Student: How does a binder grip a mostly helical patch where lysines and glutamates sit among prolines and aromatic rings? It has to cover greasy surface without burying charges unpartnered. The target is the Sporulation initiation factor Spo0A C-terminal domain-containing protein.

Target sequence: MQLIYETLRSLGLTSKYQGYQQLAEATKIVLENDNLMLNVTKNIYPEVAFRMKVTPQSVERNIRTAIEVCWRQSGPEGFSKIAGCNITRIPTNAEFIDMFAFYIKTHS

Starting minibinder, 71 residues: SRVDRQIRNLIRSIAKSREFFRESLKNVKDPEDRRATIRYYIRTFKDDFKELRELYRQRRRNRRTGVPPDA

Co-folded model of the target and the binder:
């Protein structure tokens, strides 16, 4: 968890955004079982919503907003560093969670 | 067979989604949030049943044409 939050802060995301904690929890879930990435709508958002006592549609929306904040603050260069390859456009929620979980796994 | 495995996996996934839906409604009291939650899961189930219907069609076609289950 500490590395997850530190990395999100390095991308410019803070606890000011509801998606800060929700994106961290989504990442934790994927680190526990990466098969859940097959369908984030069925597997990730409902589990985050259950754990955090919110709704899955708000999780989806809040994570999208959080990723947009990260993009605005750190840009393609910041995302490329996390991805380990050239990122030229804002990723989808699923794409970000996948590349971010991989980054955390390989740097823990 | 491959299609039979896909059907079983989808049925299991639908059951899990139904459990999430039931648990989510226990904790959501605001009428607007309840409606939004219902819409979220109805969309998910609609997509699931569309996929399930296609898998049953594929299985029926395979059985008529003699396509090997694992081919």
């Amino acid at each position: 968890m500490q590395l997850i939050y530190e990395t999100l802060r390095s991308l410019g995301l803070t606890s000011k955004y509801q998606g800060y904690q929700q994106l961290a929890e989504a990442t934790k879930i994927v680190l526990e079982n990466d098969n859940l990435m097959l369908n984030v709508t069925k597997n990730i958002y409902p589990e985050v919503a259950f754990r955090m006592k919110v709704t899955p549609q708000s999780v989806e929306r809040n994570i999208r907003t959080a990723i947009e904040v990260c993009w605005r603050q750190s840009g393609p260069e910041g995302f490329s560093k996390i991805a380990g390859c050239n990122i030229t456009r804002i990723p989808t929620n699923a794409e970000f969670i996948d590349m971010f979980a991989f980054y955390i796994k390989t740097h823990s | 067979s491959r299609v039979d495995r896909q059907i079983r996996n989808l049925i299991r996934s639908i059951a899990k989604s139904r459990e999430f839906f039931r648990e989510s409604l226990k904790n959501v009291k605001d009428p607007e949030d309840r409606r939004a939650t219902i819409r979220y899961y109805i969309r998910t189930f609609k997509d699931d049943f569309k996929e399930l219907r296609e898998l049953y069609r594929q299985r029926r076609r395979n059985r008529r044409t003699g396509v090997p289950p694992d081919a």

Tutor: We can compare variants, setting each round's mutation against the best design so far, called the reference. All structures and binding outcomes here are computed, not measured.

Student: The binder's S24, in helix 1, just grazes the target's P56. Is S24→A a gain-of-affinity mutation?

Tutor: Yes, predicted affinity improves greatly, and this becomes the reference. A24 makes no steady target contact, but the binder gains a salt bridge from K16 to target E47 and a hydrogen bond from S17 to target K42. Alanine favors helices more than serine does, so it may steady helix 1.

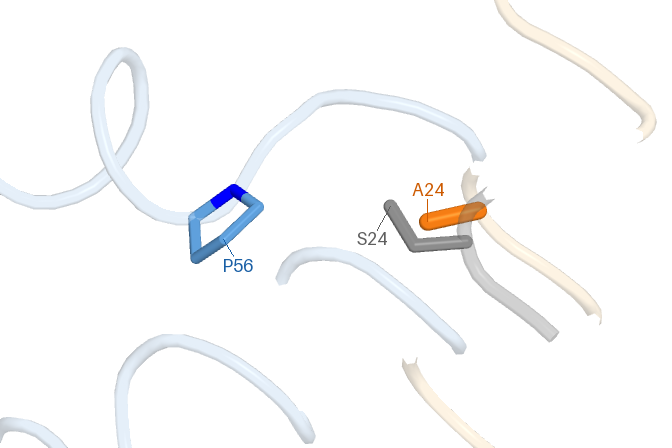
S24→A beside target P56, with the old side chain gray, the new one orange and target residues blue. Here and below, any dashes link polar atoms that lie close in one sampled model; only those that persist from model to model count as bonds in the text.

Student: Binder E23, also in helix 1, rests against target F50. Does E23→R bring stronger binding than the reference?

Tutor: No, predicted binding weakens sharply. Arginine keeps the F50 contact and pairs with target E47, while binder V28 and D33 reach target T55. However, both contacts just gained disappear, and binder F20 leaves F50. Arginine may compete with K16 for the same glutamate.

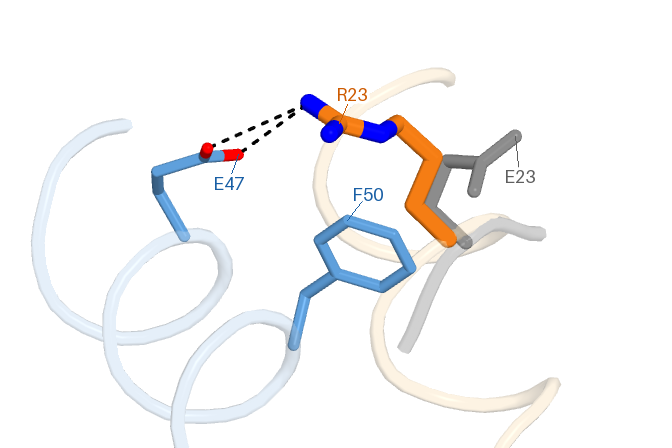
E23→R with target E47 and F50, the old binder laid onto the new pose.

Student: In binder helix 2, T44 lies against target K42. Would you expect T44→S to loosen the hold?

Tutor: Yes, the modelled hold loosens greatly. Serine hardly reaches K42, and binder S13 loses its hydrogen bond to that lysine. Threonine's methyl group probably helps keep the lysine in place.

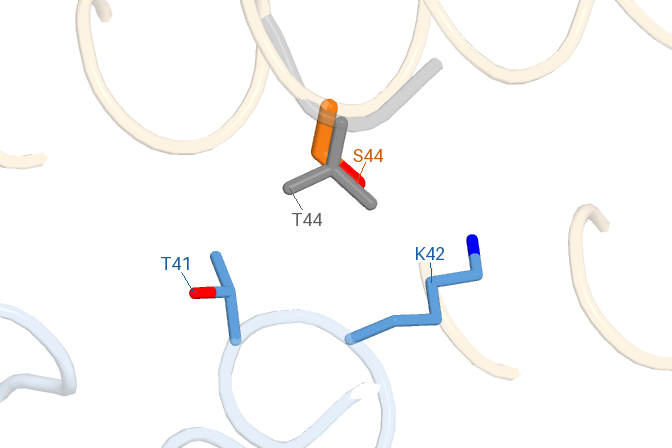
T44→S with target T41 and K42.

Student: Binder Y40, in helix 2, hydrogen-bonds to the backbone of target T41 and nestles against T41, P56 and Q57. So if I introduce Y40→Q, does binding go down?

Tutor: Yes, predicted binding drops steeply, and no reliable bound arrangement emerges. Glutamine can form hydrogen bonds, but presumably cannot replace the broad ring.

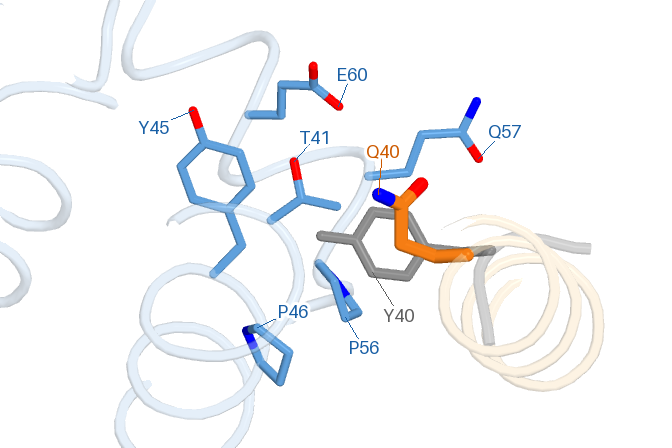
Y40→Q with target T41, Y45, P46, P56, Q57 and E60.

Student: Binder D33, in helix 2, only brushes target Q57. What is the expected outcome of D33→N?

Tutor: Probably much diminished binding, with the binder no longer placed with confidence. So faint a contact doesn't explain this, though the lost negative charge may matter.

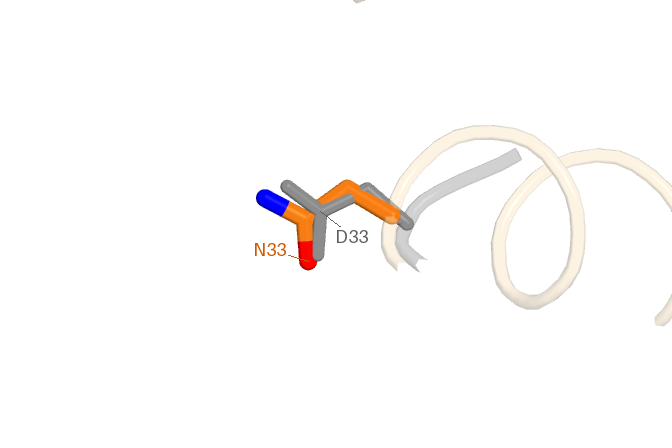
D33→N, with no target residue close enough to draw.

Student: Back at binder Y40, with its bond to the target's T41 backbone, is Y40→F a gain-of-affinity mutation?

Tutor: No, it greatly reduces predicted affinity. Phenylalanine touches target T41, P46 and P56, but the hydrogen bond and Q57 contact are gone, and binder Y41 loses P46. Only the hydroxyl is removed, which suggests that it anchors the ring.

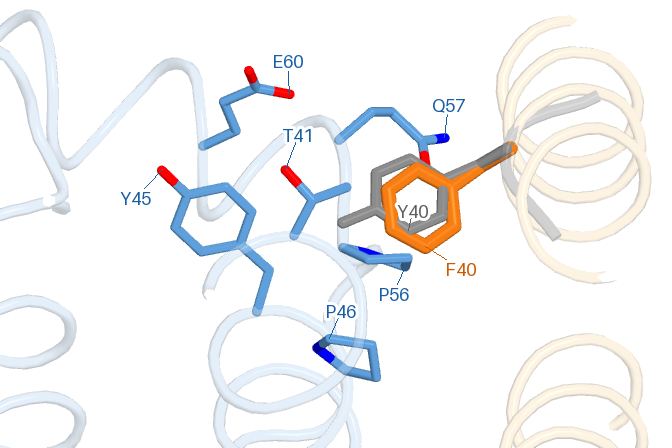
Y40→F among target residues including T41, P46 and P56.

Student: Binder S17, in helix 1, hydrogen-bonds to target K42. Does S17→W bring stronger binding?

Tutor: No, computed binding is far weaker, and the complex has no dependable geometry. Tryptophan probably crowds a space that suits a small residue.

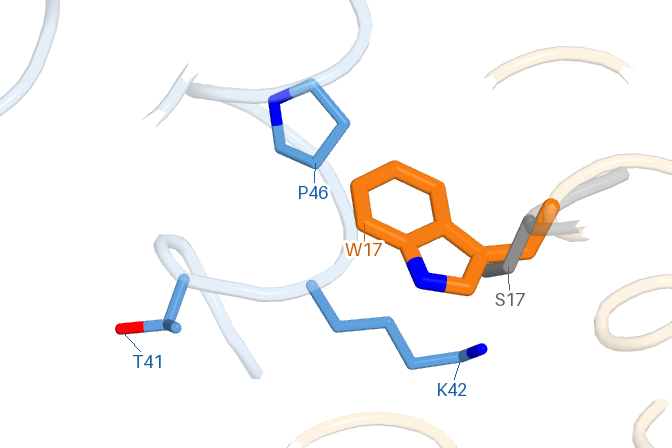
S17→W laid onto the earlier design's pose, with target T41, K42 and P46.

Student: Would you expect T44→E, at the binder position touching target K42, to loosen the hold?

Tutor: Yes, it loosens in the prediction. You might expect a salt bridge with K42, but the glutamate instead touches and hydrogen-bonds to target T41, while binder D48 stops packing against K42. A second acid one turn from D48 may disturb that pairing.

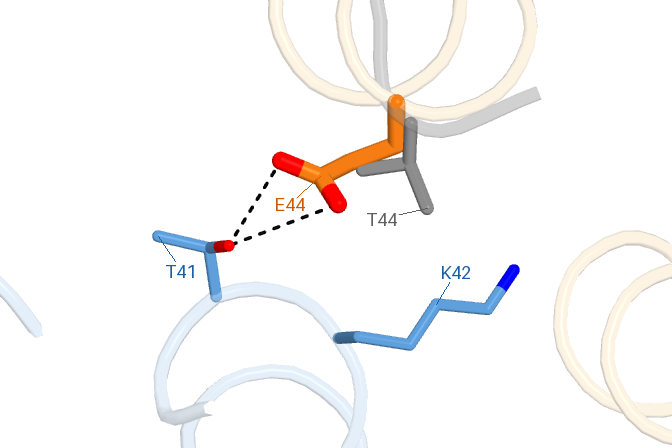
T44→E with target T41 and K42.

Student: And if I introduce T44→L at that same contact with target K42, does binding go down?

Tutor: No, predicted binding goes up, and the reference now carries S24→A + T44→L. Leucine lies against both T41 and K42 of the target. Binder N27 reaches target K53 and the binder's D33 backbone bonds to target Q57, although S17 gives up its bond to K42. A larger nonpolar group likely covers the lysine's hydrocarbon stem better than threonine, serine or glutamate can.

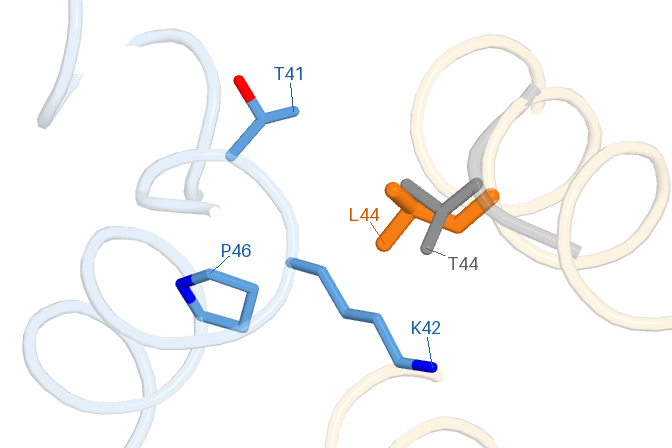
T44→L with target T41, K42 and P46.

Student: Binder Y40 still sits against target T41, P56 and Q57. What is the expected outcome of Y40→S?

Tutor: Probably greatly diminished binding, and no trustworthy pose appears. Serine has a hydroxyl, but is presumably too short to deliver it to the target's backbone.

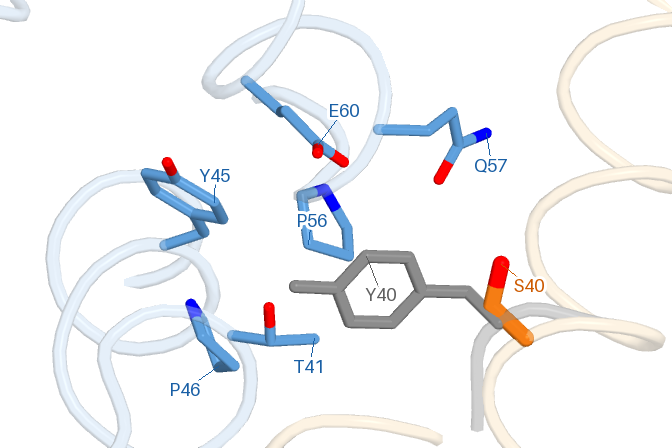
Y40→S laid onto the earlier design's pose, near target T41, P56 and Q57.

Student: Is Y40→T, replacing that same ring and hydrogen bond, a gain-of-affinity mutation?

Tutor: No, predicted affinity falls a long way, again without a credible docking. Threonine's extra methyl seems a poor substitute for the ring's reach and surface.

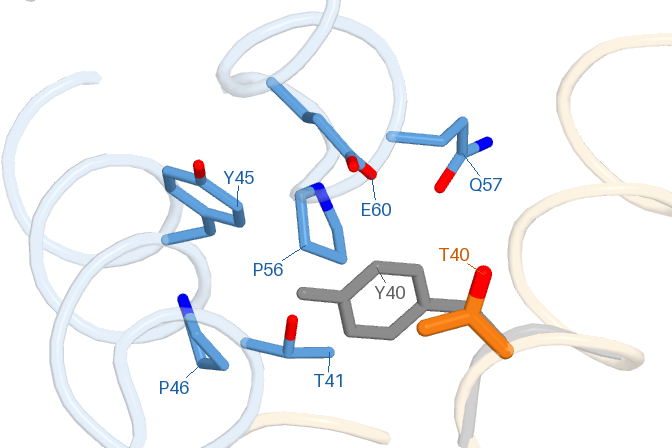
Y40→T laid onto the earlier design's pose, near target T41, P56 and Q57.

Student: Its neighbor in binder helix 2, Y41, leans on target P46 and P56. Does Y41→F bring stronger binding?

Tutor: No; predicted binding roughly matches the reference, which keeps tyrosine. Phenylalanine touches both prolines too, so this hydroxyl appears dispensable.

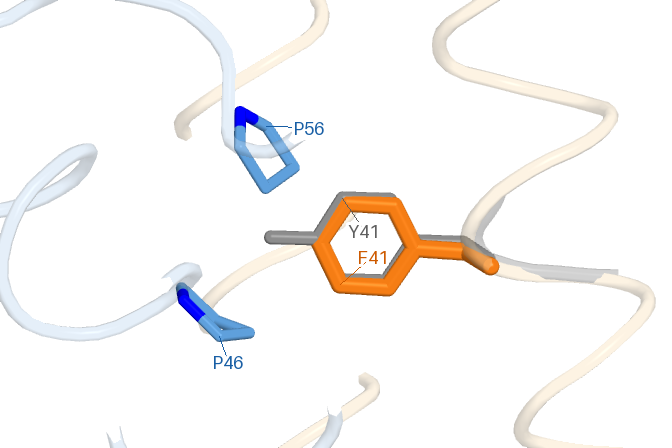
Y41→F with target P46 and P56.

Student: Would you expect Y41→I, facing those same target prolines, to loosen the hold?

Tutor: Yes, the predicted hold loosens severely, and the binder's placement becomes uncertain. Flat aromatic faces fit well against proline rings, which may be why phenylalanine serves here and branched isoleucine doesn't.

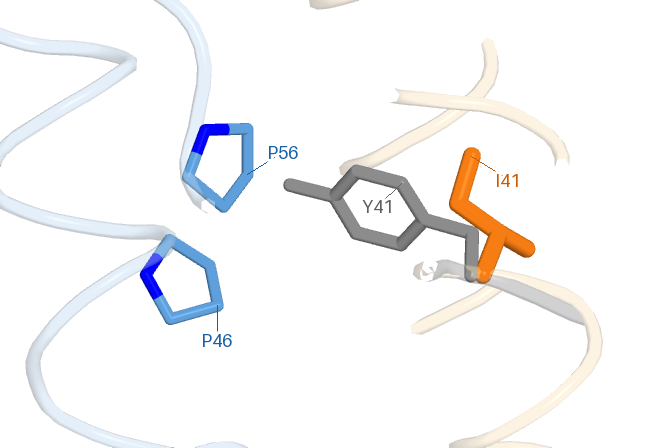
Y41→I with target P46 and P56.

Student: V28, in a binder loop, skims target T55. If I introduce V28→A, does binding go down?

Tutor: No, computed binding goes up, and V28→A joins the reference. Alanine still only skims T55, but binder N27 now touches target V54 and bonds to its backbone, and binder D33 adds a hydrogen bond to target Q57. Binder Y41 loses target P46. The smaller side chain may let its neighbors settle closer to the target's loop.

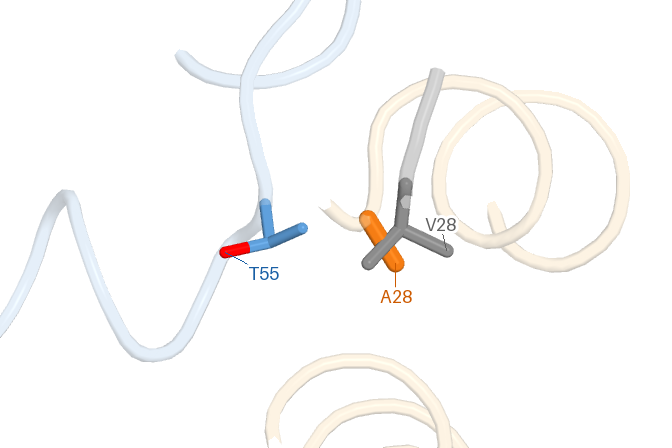
V28→A beside target T55.

Student: Binder F20, in helix 1, covers target P46, E47 and F50. What is the expected outcome of F20→Y?

Tutor: Probably about unchanged binding, so F20 stays. Tyrosine keeps those contacts and adds a hydrogen bond to E47, which perhaps only repays the cost of taking both partners away from water.

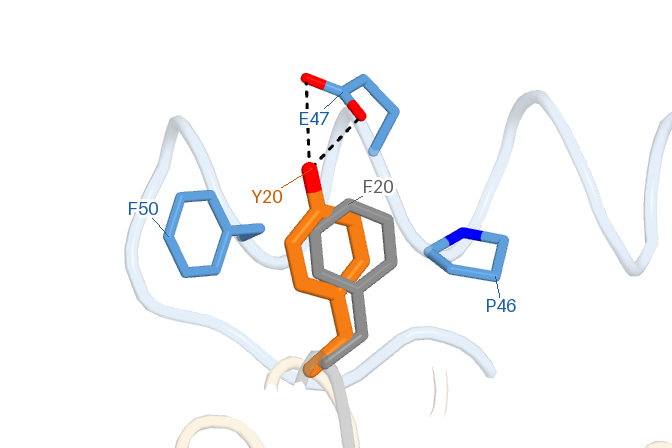
F20→Y with target P46, E47 and F50.

Student: In this reference, binder Y40 touches target Y45 as well as T41, P56 and Q57, and keeps its backbone bond. Is Y40→M a gain-of-affinity mutation?

Tutor: No, it sharply reduces predicted affinity. Methionine reaches T41, P56 and Q57, but loses Y45 and the hydrogen bond. Binder D33 trades its bonds with target Q57 for one with T55, and binder N27 loses its bond to target V54. Flexible, greasy bulk apparently cannot hold the same seating.

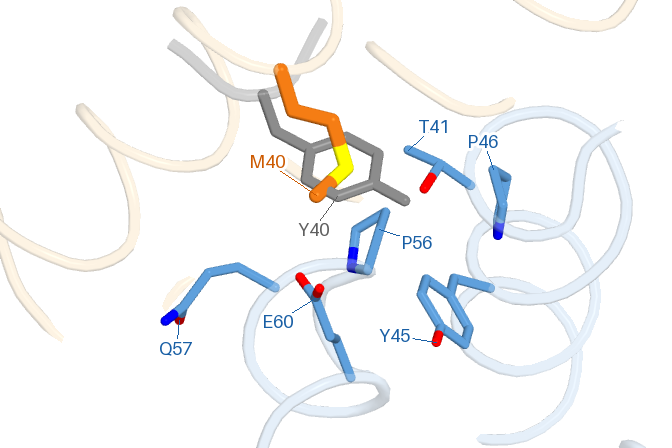
Y40→M among target residues including T41, Y45, P56 and Q57.

Student: Does F20→I, replacing the binder ring over target P46, E47 and F50, bring stronger binding?

Tutor: No, modelled binding weakens greatly. Isoleucine keeps P46 and F50 but misses E47. Since tyrosine is tolerated, spanning this patch probably takes an aromatic ring.

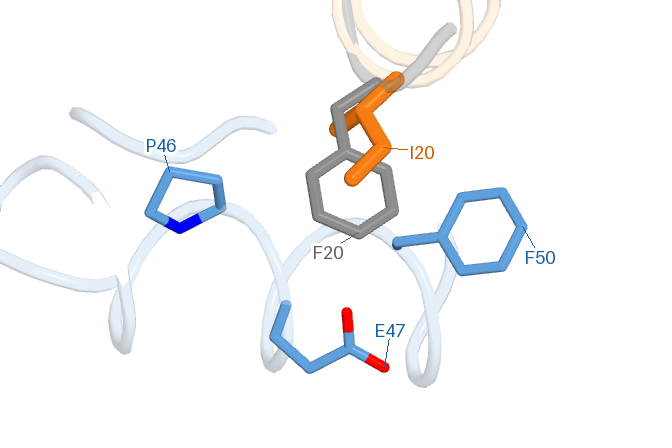
F20→I with target P46, E47 and F50.

Student: Would you expect Y40→H to loosen the hold, where the binder's tyrosine bonds to target T41 and touches Y45, P56 and Q57?

Tutor: Yes, it is predicted to loosen greatly. Histidine keeps the backbone bond and touches T41 and P56, but loses Y45 and Q57. Binder D33 shifts toward target T55, losing its backbone bond to Q57, and binder S13 and N27 lose hydrogen bonds too. Taken with phenylalanine, this suggests that the position needs both the bond and tyrosine's full reach.

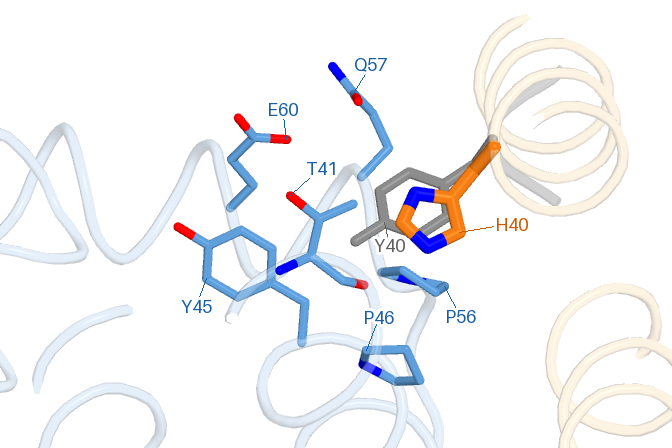
Y40→H among target residues including T41, Y45, P56 and Q57.

Student: Which design ranks best overall?

Tutor: The one carrying S24→A + V28→A + T44→L. It is predicted to bind far better than the start, with a confidently modelled interface.

Its sequence: SRVDRQIRNLIRSIAKSREFFREALKNAKDPEDRRATIRYYIRLFKDDFKELRELYRQRRRNRRTGVPPDA

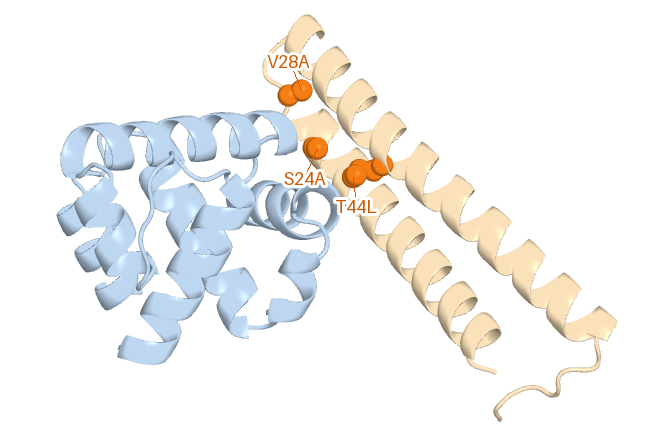
The whole final complex, target pale blue and binder pale orange, with the side chains changed by S24→A + V28→A + T44→L as orange spheres.

Student: So what does this target want from a binder?

Tutor: The predictions favor an aromatic center. They call for tyrosine at binder position 40, bonding to the target's T41 backbone while touching Y45, P56 and Q57. Either phenylalanine or tyrosine suits position 20, over target P46, E47 and F50, and position 41, against target P56. Leucine is favored at 44, beside target T41 and K42, and alanine at 24 and 28, where the benefit seems indirect.

Around that center, the favored design gives polar groups partners. Binder S13 and D48 engage target K42, binder K16 pairs with target E47, binder N27 bonds to the target's V54 backbone, and binder D33 and T37 bond to target Q57.

On the binder, the predictions argue against every replacement tried for Y40, isoleucine at 20 or 41, serine or glutamate at 44, tryptophan at 17, arginine at 23 and asparagine at 33. They also caution against adding a salt bridge or hydrogen bond at the expense of contacts already in place.